Mutating a minibinder against a Leuconostoc ComF family protein

The target, a ComF family protein from Leuconostoc or possibly one domain of it: MNNRPSLHHRALYQYNDAMRLFMQQYKFNCDYKLRKIFNRELINLVHTSDMDLVVAVPVSQHTMMTRGFNQVASLLEGIELTEALQVKVTKKIQQSHSNSRARMKREQPFSIIDEKIIEGQSILLVDDVYTTGSTLHHAADLLLAHGADSVKSISLAR

The starting design, a 64-residue minibinder: MTKEELKQILKDIGASDKEAKIVLQFYEQLINREDREISEEEVDEKVKYFIPYIEQNAEKRKKQ

This is the structural model for those sequences.
């Protein structure tokens, strides 16, 4: 009887104050030059993973409208990305309960765009920062439940 | 460049103590990495990305 498999994850850098500063500047100042500083390293990491599909963790439509880009996708310039996941578009009705943070941590934040895209495929998930891994584990669980053959992940920092 | 050269550059452009600590910390991560060797050219390239932001902040501090 198998326990839930752990997610195999690799990161290029330690998430220290320097990387935190970079992510602040990159995410919120939209500095085009900053997307290039790690691009070659990320391309190499993607290629050595030898996975069928590369999937960037998606951003919400709200984030796309306010920030203007998916920060993960921009770091991966030159890599063919598969649109396999989306952030759920249905907003929850706000309730007065203060415990919603714990409930949101447990809930699946993603939905599948098209199951036929992922069926039988090995999938590399890419995110900018790995902290608790909750986001990546939710994405991996969803992909596996809908027919992915395997899932691994990488990030710029951990 | 060497760590001492970077310290001097940061001083010359008006980096705060906090800014200098952050850039030097990143420099140390690059030169002490265990996953691969990194050339001096790549170290310099990556570290220099911080310089414009430090210069901009230093100019703001002068105007206040």
């Amino acid at each position: 009887m198998n326990n839930r498999p752990s997610l195999h994850h690799r990161a290029l850098y330690q998430y220290n104050d320097a990387m935190r500063l970079f992510m602040q500047q990159y995410k919120f100042n939209c500095d085009y030059k900053l997307r290039k500083i790690f691009n070659r390293e990320l391309i190499n990491l993607v290629h050595t993973s030898d996975m069928d599909l590369v999937v960037a963790v998606p951003v919400s439509q709200h984030t796309m409208m306010t920030r203007g880009f998916n920060q993960v996708a921009s770091l991966l310039e030159g890599i063919e990305l598969t649109e396999a996941l989306q952030v759920k578009v249905t907003k929850k009705i706000q309730q007065s309960h203060s415990n919603s943070r714990a409930r949101m941590k447990r809930e699946q934040p993603f939905s599948i765009i098209d199951e036929k895209i992922i069926e039988g495929q090995s999938i590399l998930l890419v995110d900018d920062v790995y902290t608790t891994g909750s986001t990546l584990h939710h994405a991996a669980d969803l992909l596996l439940a809908h027919g992915a053959d395997s899932v691994k992940s990488i990030s710029l920092a951990r | 460049m060497t760590k001492e050269e970077l310290k001097q550059i940061l001083k010359d452009i008006g980096a705060s103590d906090k800014e200098a600590k952050i850039v030097l910390q990143f420099y140390e991560q690059l030169i002490n990495r265990e996953d691969r060797e990194i050339s001096e050219e790549e170290v310099d390239e990556k570290v220099k990305y911080f310089i414009p932001y430090i210069e901009q902040n230093a100019e703001k501090r002068k105007k206040q």

The target site was largely helical. Ala18, Leu21, Leu34, Ile37 and Phe38 offered a hydrophobic surface, accompanied by acidic Glu41 and a loop bearing Tyr13 and Asn16. The binder met it with its second and third helices and the loop between them. All structures and binding effects here came from computation, not measurement.

The first variant combined Gln25→Glu, Gln29→Asn and Asn57→Ile. Versus the starting design, the initial running best, it was predicted to bind far more weakly. Of these binder residues, Gln29 had been the most engaged, lying against target Tyr13 and Gln14 and hydrogen-bonding to Asn16. The variant could not be placed reliably on the target, and no single mutation could be blamed.

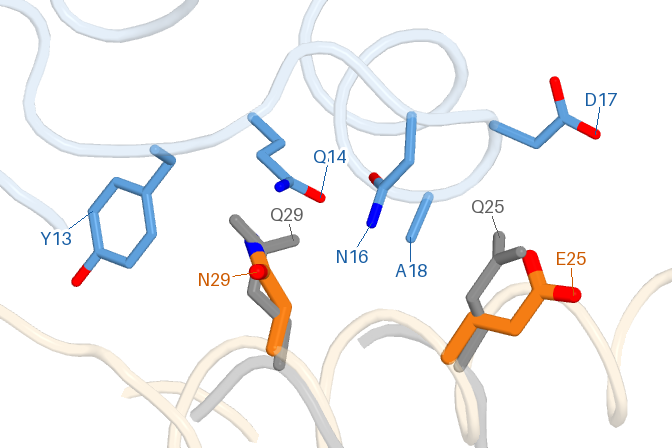
Gln29→Asn and Gln25→Glu, with old side chains gray, new ones orange, and target Tyr13, Gln14, Asn16, Asp17 and Ala18 blue. In every panel, a dashed line is a polar contact in that particular model; some don't hold up in repeat predictions, and the text doesn't count them.

For the variant pairing Gln29→Asn with Tyr53→Met, binding was expected to be much weaker than the running best's. Tyr53, in the binder's third helix, had rested against target Gln25 and Leu34 and hydrogen-bonded to Asp31. No dependable complex emerged. The recurrence of Gln29→Asn made it a suspect, without proof.

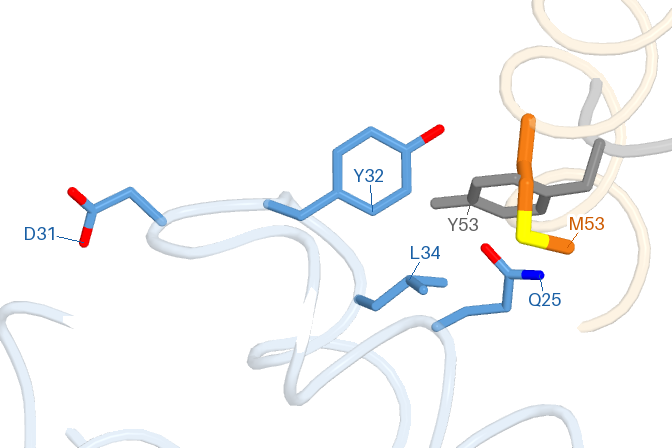
Tyr53→Met beside target Gln25, Asp31, Tyr32 and Leu34.

Taken together, Ile13→Leu, Gln25→Glu and Arg36→Pro were predicted to tighten binding, and this variant became the running best. Neither Leu13 nor Glu25 of the binder steadily touched the target. In the binder's loop, Arg36 had formed a salt bridge with target Glu41, which Pro36 only grazed. Binder Arg33 switched its hydrogen bond from target Tyr13 to the backbone of Leu12, and binder Phe26 lost contact with that tyrosine. Proline may have stiffened the loop usefully, but its effect was not isolated.

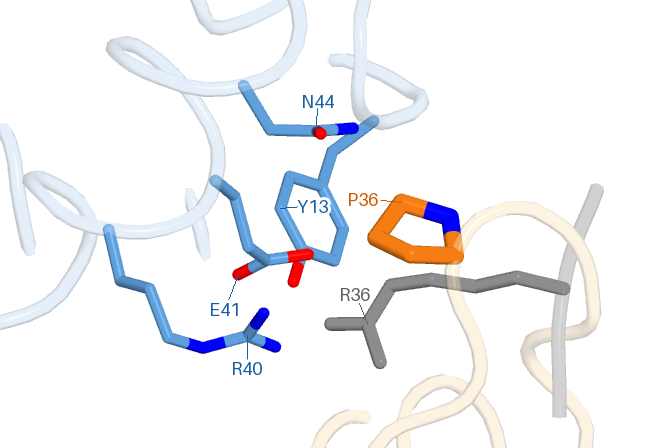
Arg36→Pro with target Tyr13, Arg40, Glu41 and Asn44.

Ile22→Leu amounted to a predicted loss for binding. Ile22, in the binder's second helix, had sat against target Asp17 and Ala18, whereas the variant's placement was uncertain. Leucine is similarly hydrophobic but branches farther from the backbone, so shape probably mattered.

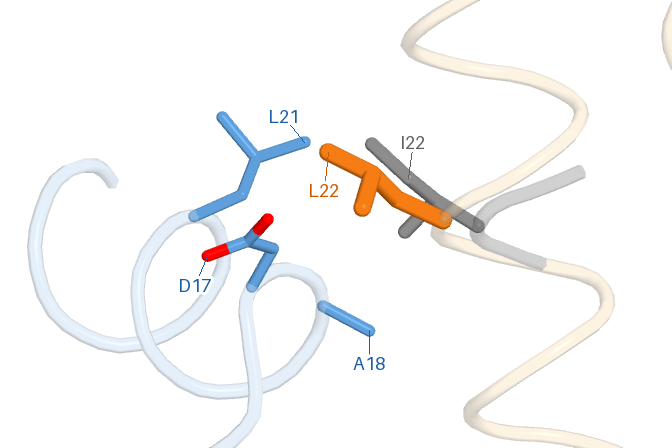
Ile22→Leu near target Asp17, Ala18 and Leu21.

With Phe26→Leu present, the binder's modelled hold loosened greatly. The phenylalanine ring had nestled against target Ala18 and Phe38. A smaller, nonaromatic side chain presumably filled that space poorly, although there was no reliable structure to confirm it.

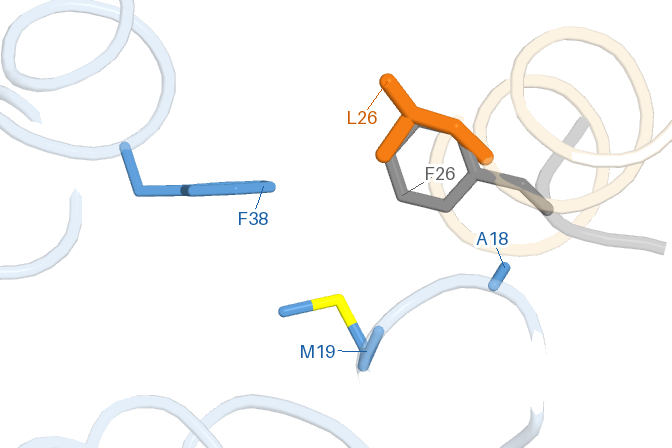
Phe26→Leu with target Ala18, Met19 and Phe38.

With the running best as the baseline, Gln29→Leu plus Glu42→Tyr sharply lowered predicted affinity. Leucine could not supply glutamine's hydrogen bond to target Asn16, nor tyrosine the salt bridge from glutamate to target Arg40. Either loss could have contributed, and the new contacts remained unresolved.

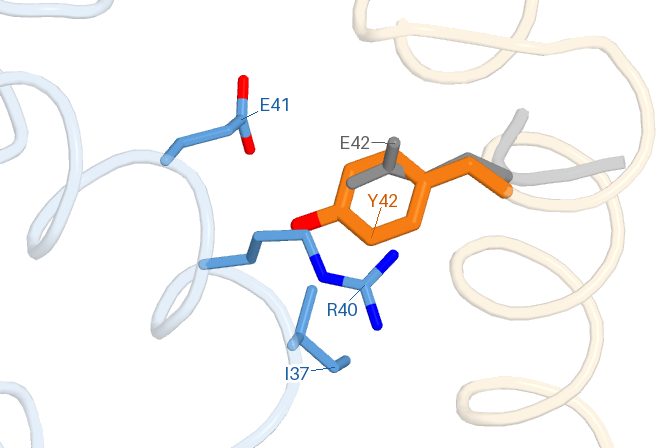
Glu42→Tyr beside target Ile37, Arg40 and Glu41.

The Glu42→Gln variant, versus the running best, was computed to bind more weakly. Glutamate had paired with target Arg40 while lying near the like-charged Glu41, but glutamine made no lasting contact. The attraction apparently outweighed the repulsion.

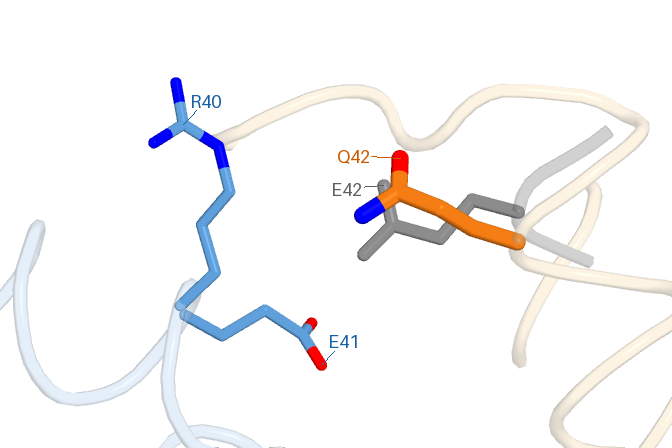
Glu42→Gln with target Arg40 and Glu41.

For the variant carrying Asn32→Gln and Asn57→Ile, binding was expected to be stronger than the running best's, and both mutations were kept. Binder position 32 made no steady contact before or after. Ile57 brushed target Leu21, which asparagine had not engaged, and binder Phe50 gained contact with target Phe22. A broader hydrophobic face was a plausible cause, though neither mutation was tried alone.

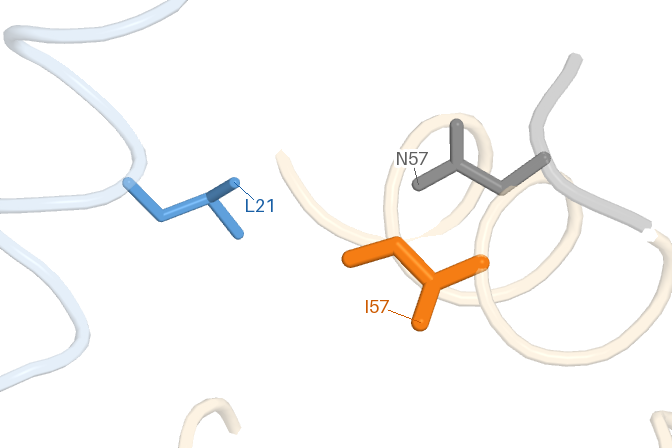
Asn57→Ile near target Leu21.

Taken alone, Gln29→Asn was predicted to make binding much less tight than the running best's. Glutamine had leaned on target Tyr13 in that design, and the variant had no trustworthy bound arrangement. Asparagine keeps the amide but is one methylene shorter, suggesting that reach mattered. This mutation could also have explained the first two variants.

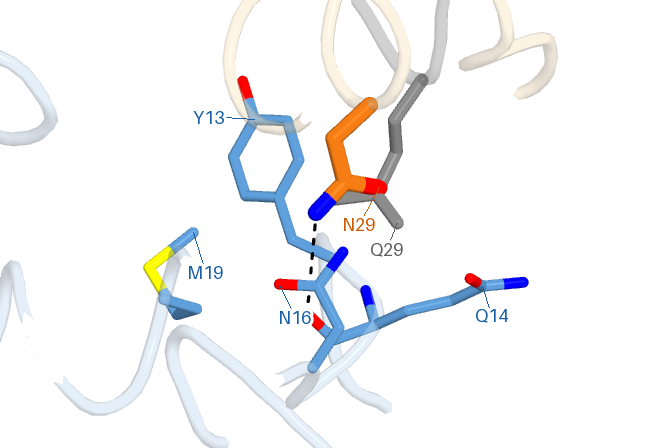
Gln29→Asn with target Tyr13, Gln14, Asn16 and Met19.

Tyr53→Met by itself was a computed gain for binding and joined the running best. Methionine gave up the hydrogen bond to target Asp31, kept contact with Leu21, Gln25 and Leu34, and added Phe22. Binder Ile57 settled onto target Leu21 as binder Phe50 left it. A flexible nonpolar chain seemingly fitted this patch better than a rigid ring, a benefit that Gln29→Asn may earlier have masked.

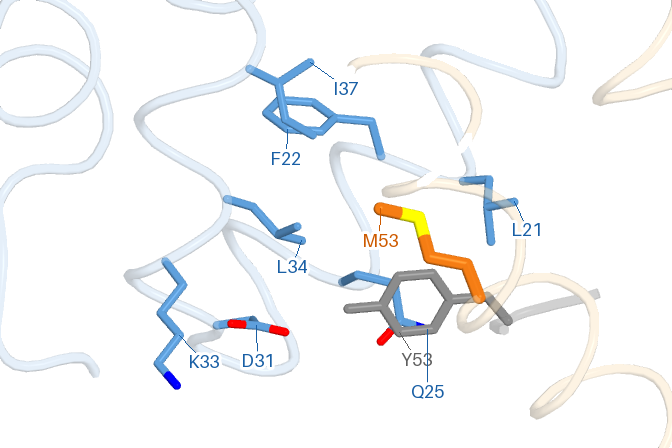
Tyr53→Met among target Leu21, Phe22, Gln25, Asp31 and Leu34.

Once Gln29→Arg was present, the predicted hold on the target became far looser. Glutamine had touched target Tyr13 and hydrogen-bonded to Asn16, while arginine's contacts could not be established. Arginine has ample reach, so its bulk, charge or hydrogen-bonding geometry probably did not suit this loop.

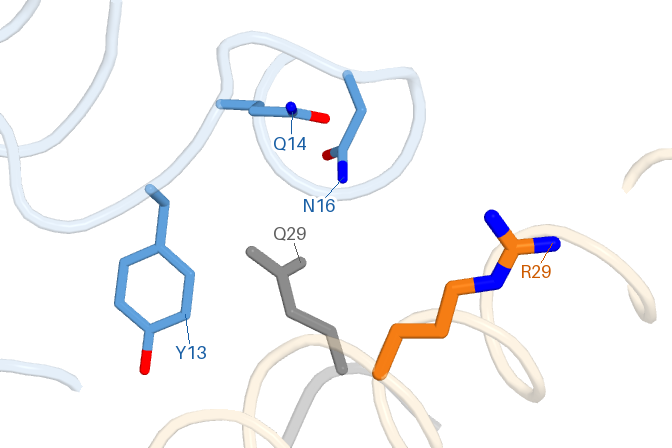
Gln29→Arg laid onto the earlier design's pose, with target Tyr13, Gln14 and Asn16.

Relative to the running best, Phe26→Ser, Arg33→Ile and Met53→Ser together lowered computed affinity steeply and left the binding mode unclear. Small polar serines replaced side chains that had covered target Phe38, Leu21 and their neighbours, and isoleucine could not reproduce arginine's salt bridge to target Glu41. The likely costs could not be separated.

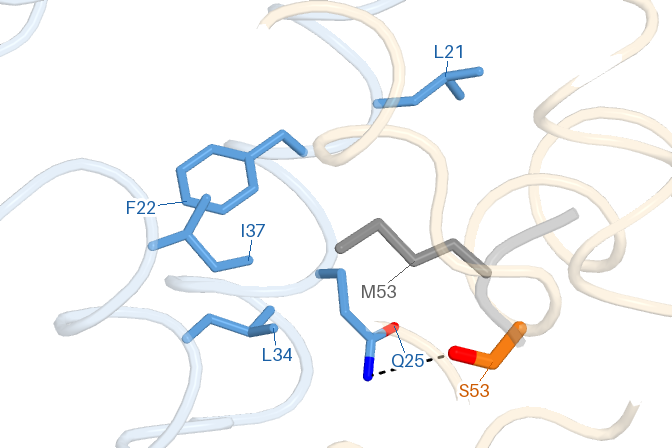
Met53→Ser with target Leu21, Phe22, Gln25, Leu34 and Ile37.

The Phe50→Tyr variant, set against the running best, was predicted to bind more tightly and took its place. The ring stayed on target Ala18, exchanged contact with Phe22 for Leu21, and gained a hydrogen bond to the Ala18 backbone. The added hydroxyl probably anchored the ring while preserving its hydrophobic packing.

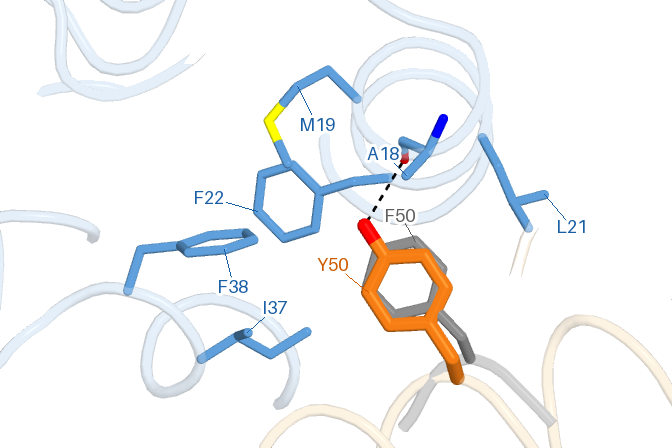
Phe50→Tyr among target Ala18, Leu21, Phe22 and Phe38.

For Tyr49→Asn with Tyr50→Arg, expected binding was far weaker than the running best's. Binder Tyr49 had covered target Leu34 and Ile37, while binder Tyr50 lay on Ala18 and Leu21. No convincing complex was obtained, perhaps because a small amide and a charged chain matched these nonpolar residues poorly.

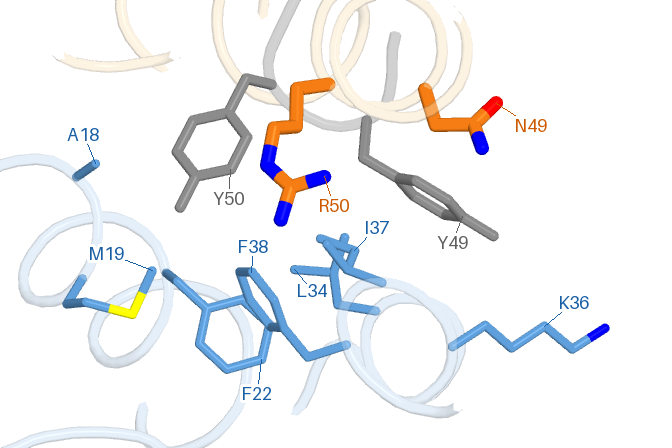
Tyr50→Arg and Tyr49→Asn laid onto the earlier design's pose, with target Ala18, Phe22, Leu34 and Ile37.

Tried alone on the updated running best, Gln29→Asn again gave much weaker predicted binding and an uncertain placement. Here glutamine had hydrogen-bonded to target Asn16. The gains in the binder's third helix evidently could not compensate for shortening it.

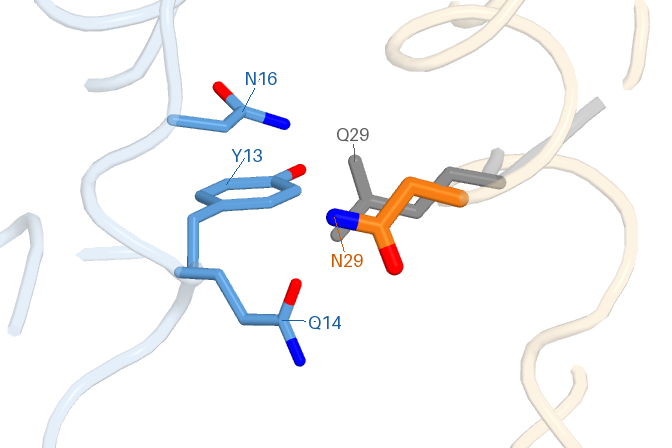
Gln29→Asn beside target Tyr13, Gln14 and Asn16.

Ile38→Leu, in the binder's loop, was a large loss for modelled binding. Isoleucine had only skimmed target Tyr13, Arg40 and Glu41, whereas leucine pressed against Glu41. Elsewhere, binder Gln29 lost its hydrogen bond to target Asn16, and binder Glu42 no longer lay against target Arg40 or near Glu41. The altered branching may have shifted the wider interface.

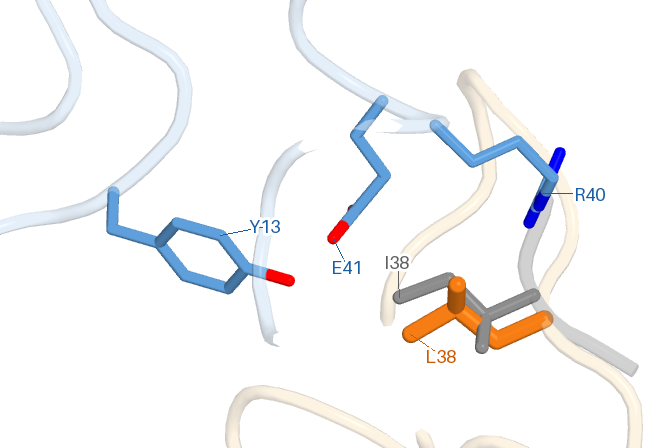
Ile38→Leu with target Tyr13, Arg40 and Glu41.

The best design overall was the one completed by Phe50→Tyr: MTKEELKQILKDLGASDKEAKIVLEFYEQLIQREDPEISEEEVDEKVKYYIPMIEQIAEKRKKQ

It carried Ile13→Leu, Gln25→Glu, Asn32→Gln, Arg36→Pro, Phe50→Tyr, Tyr53→Met and Asn57→Ile. Its predicted binding was far better than the starting design's, and its interface was modelled with confidence.

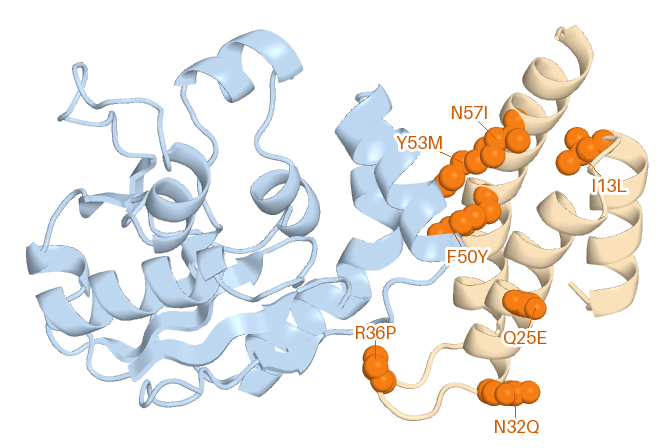
The final complex, with the target pale blue, the binder pale orange and side chains that differ from the start as orange spheres.

For this target, the predictions favored well-fitted cover of the hydrophobic surface formed by Ala18, Leu21, Phe22, Leu34, Ile37 and Phe38. On the binder, that meant β-branched Ile22, aromatic Phe26, flexible Met53 and a tyrosine at 50 able to hydrogen-bond to the target backbone. Binder Pro36, Tyr49 and Ile57 also lined the interface, though none was tested singly.

Among polar binder residues, the predictions favored glutamine at 29, facing target Asn16, and a negative charge at 42, facing target Arg40. The best design also retained binder Arg33 and Lys46 as basic partners for target Glu41. The predictions argued against shortening or charging binder position 29, neutralizing 42, trading the aromatic rings for small or charged side chains, and treating leucine as interchangeable with isoleucine at 22 or 38.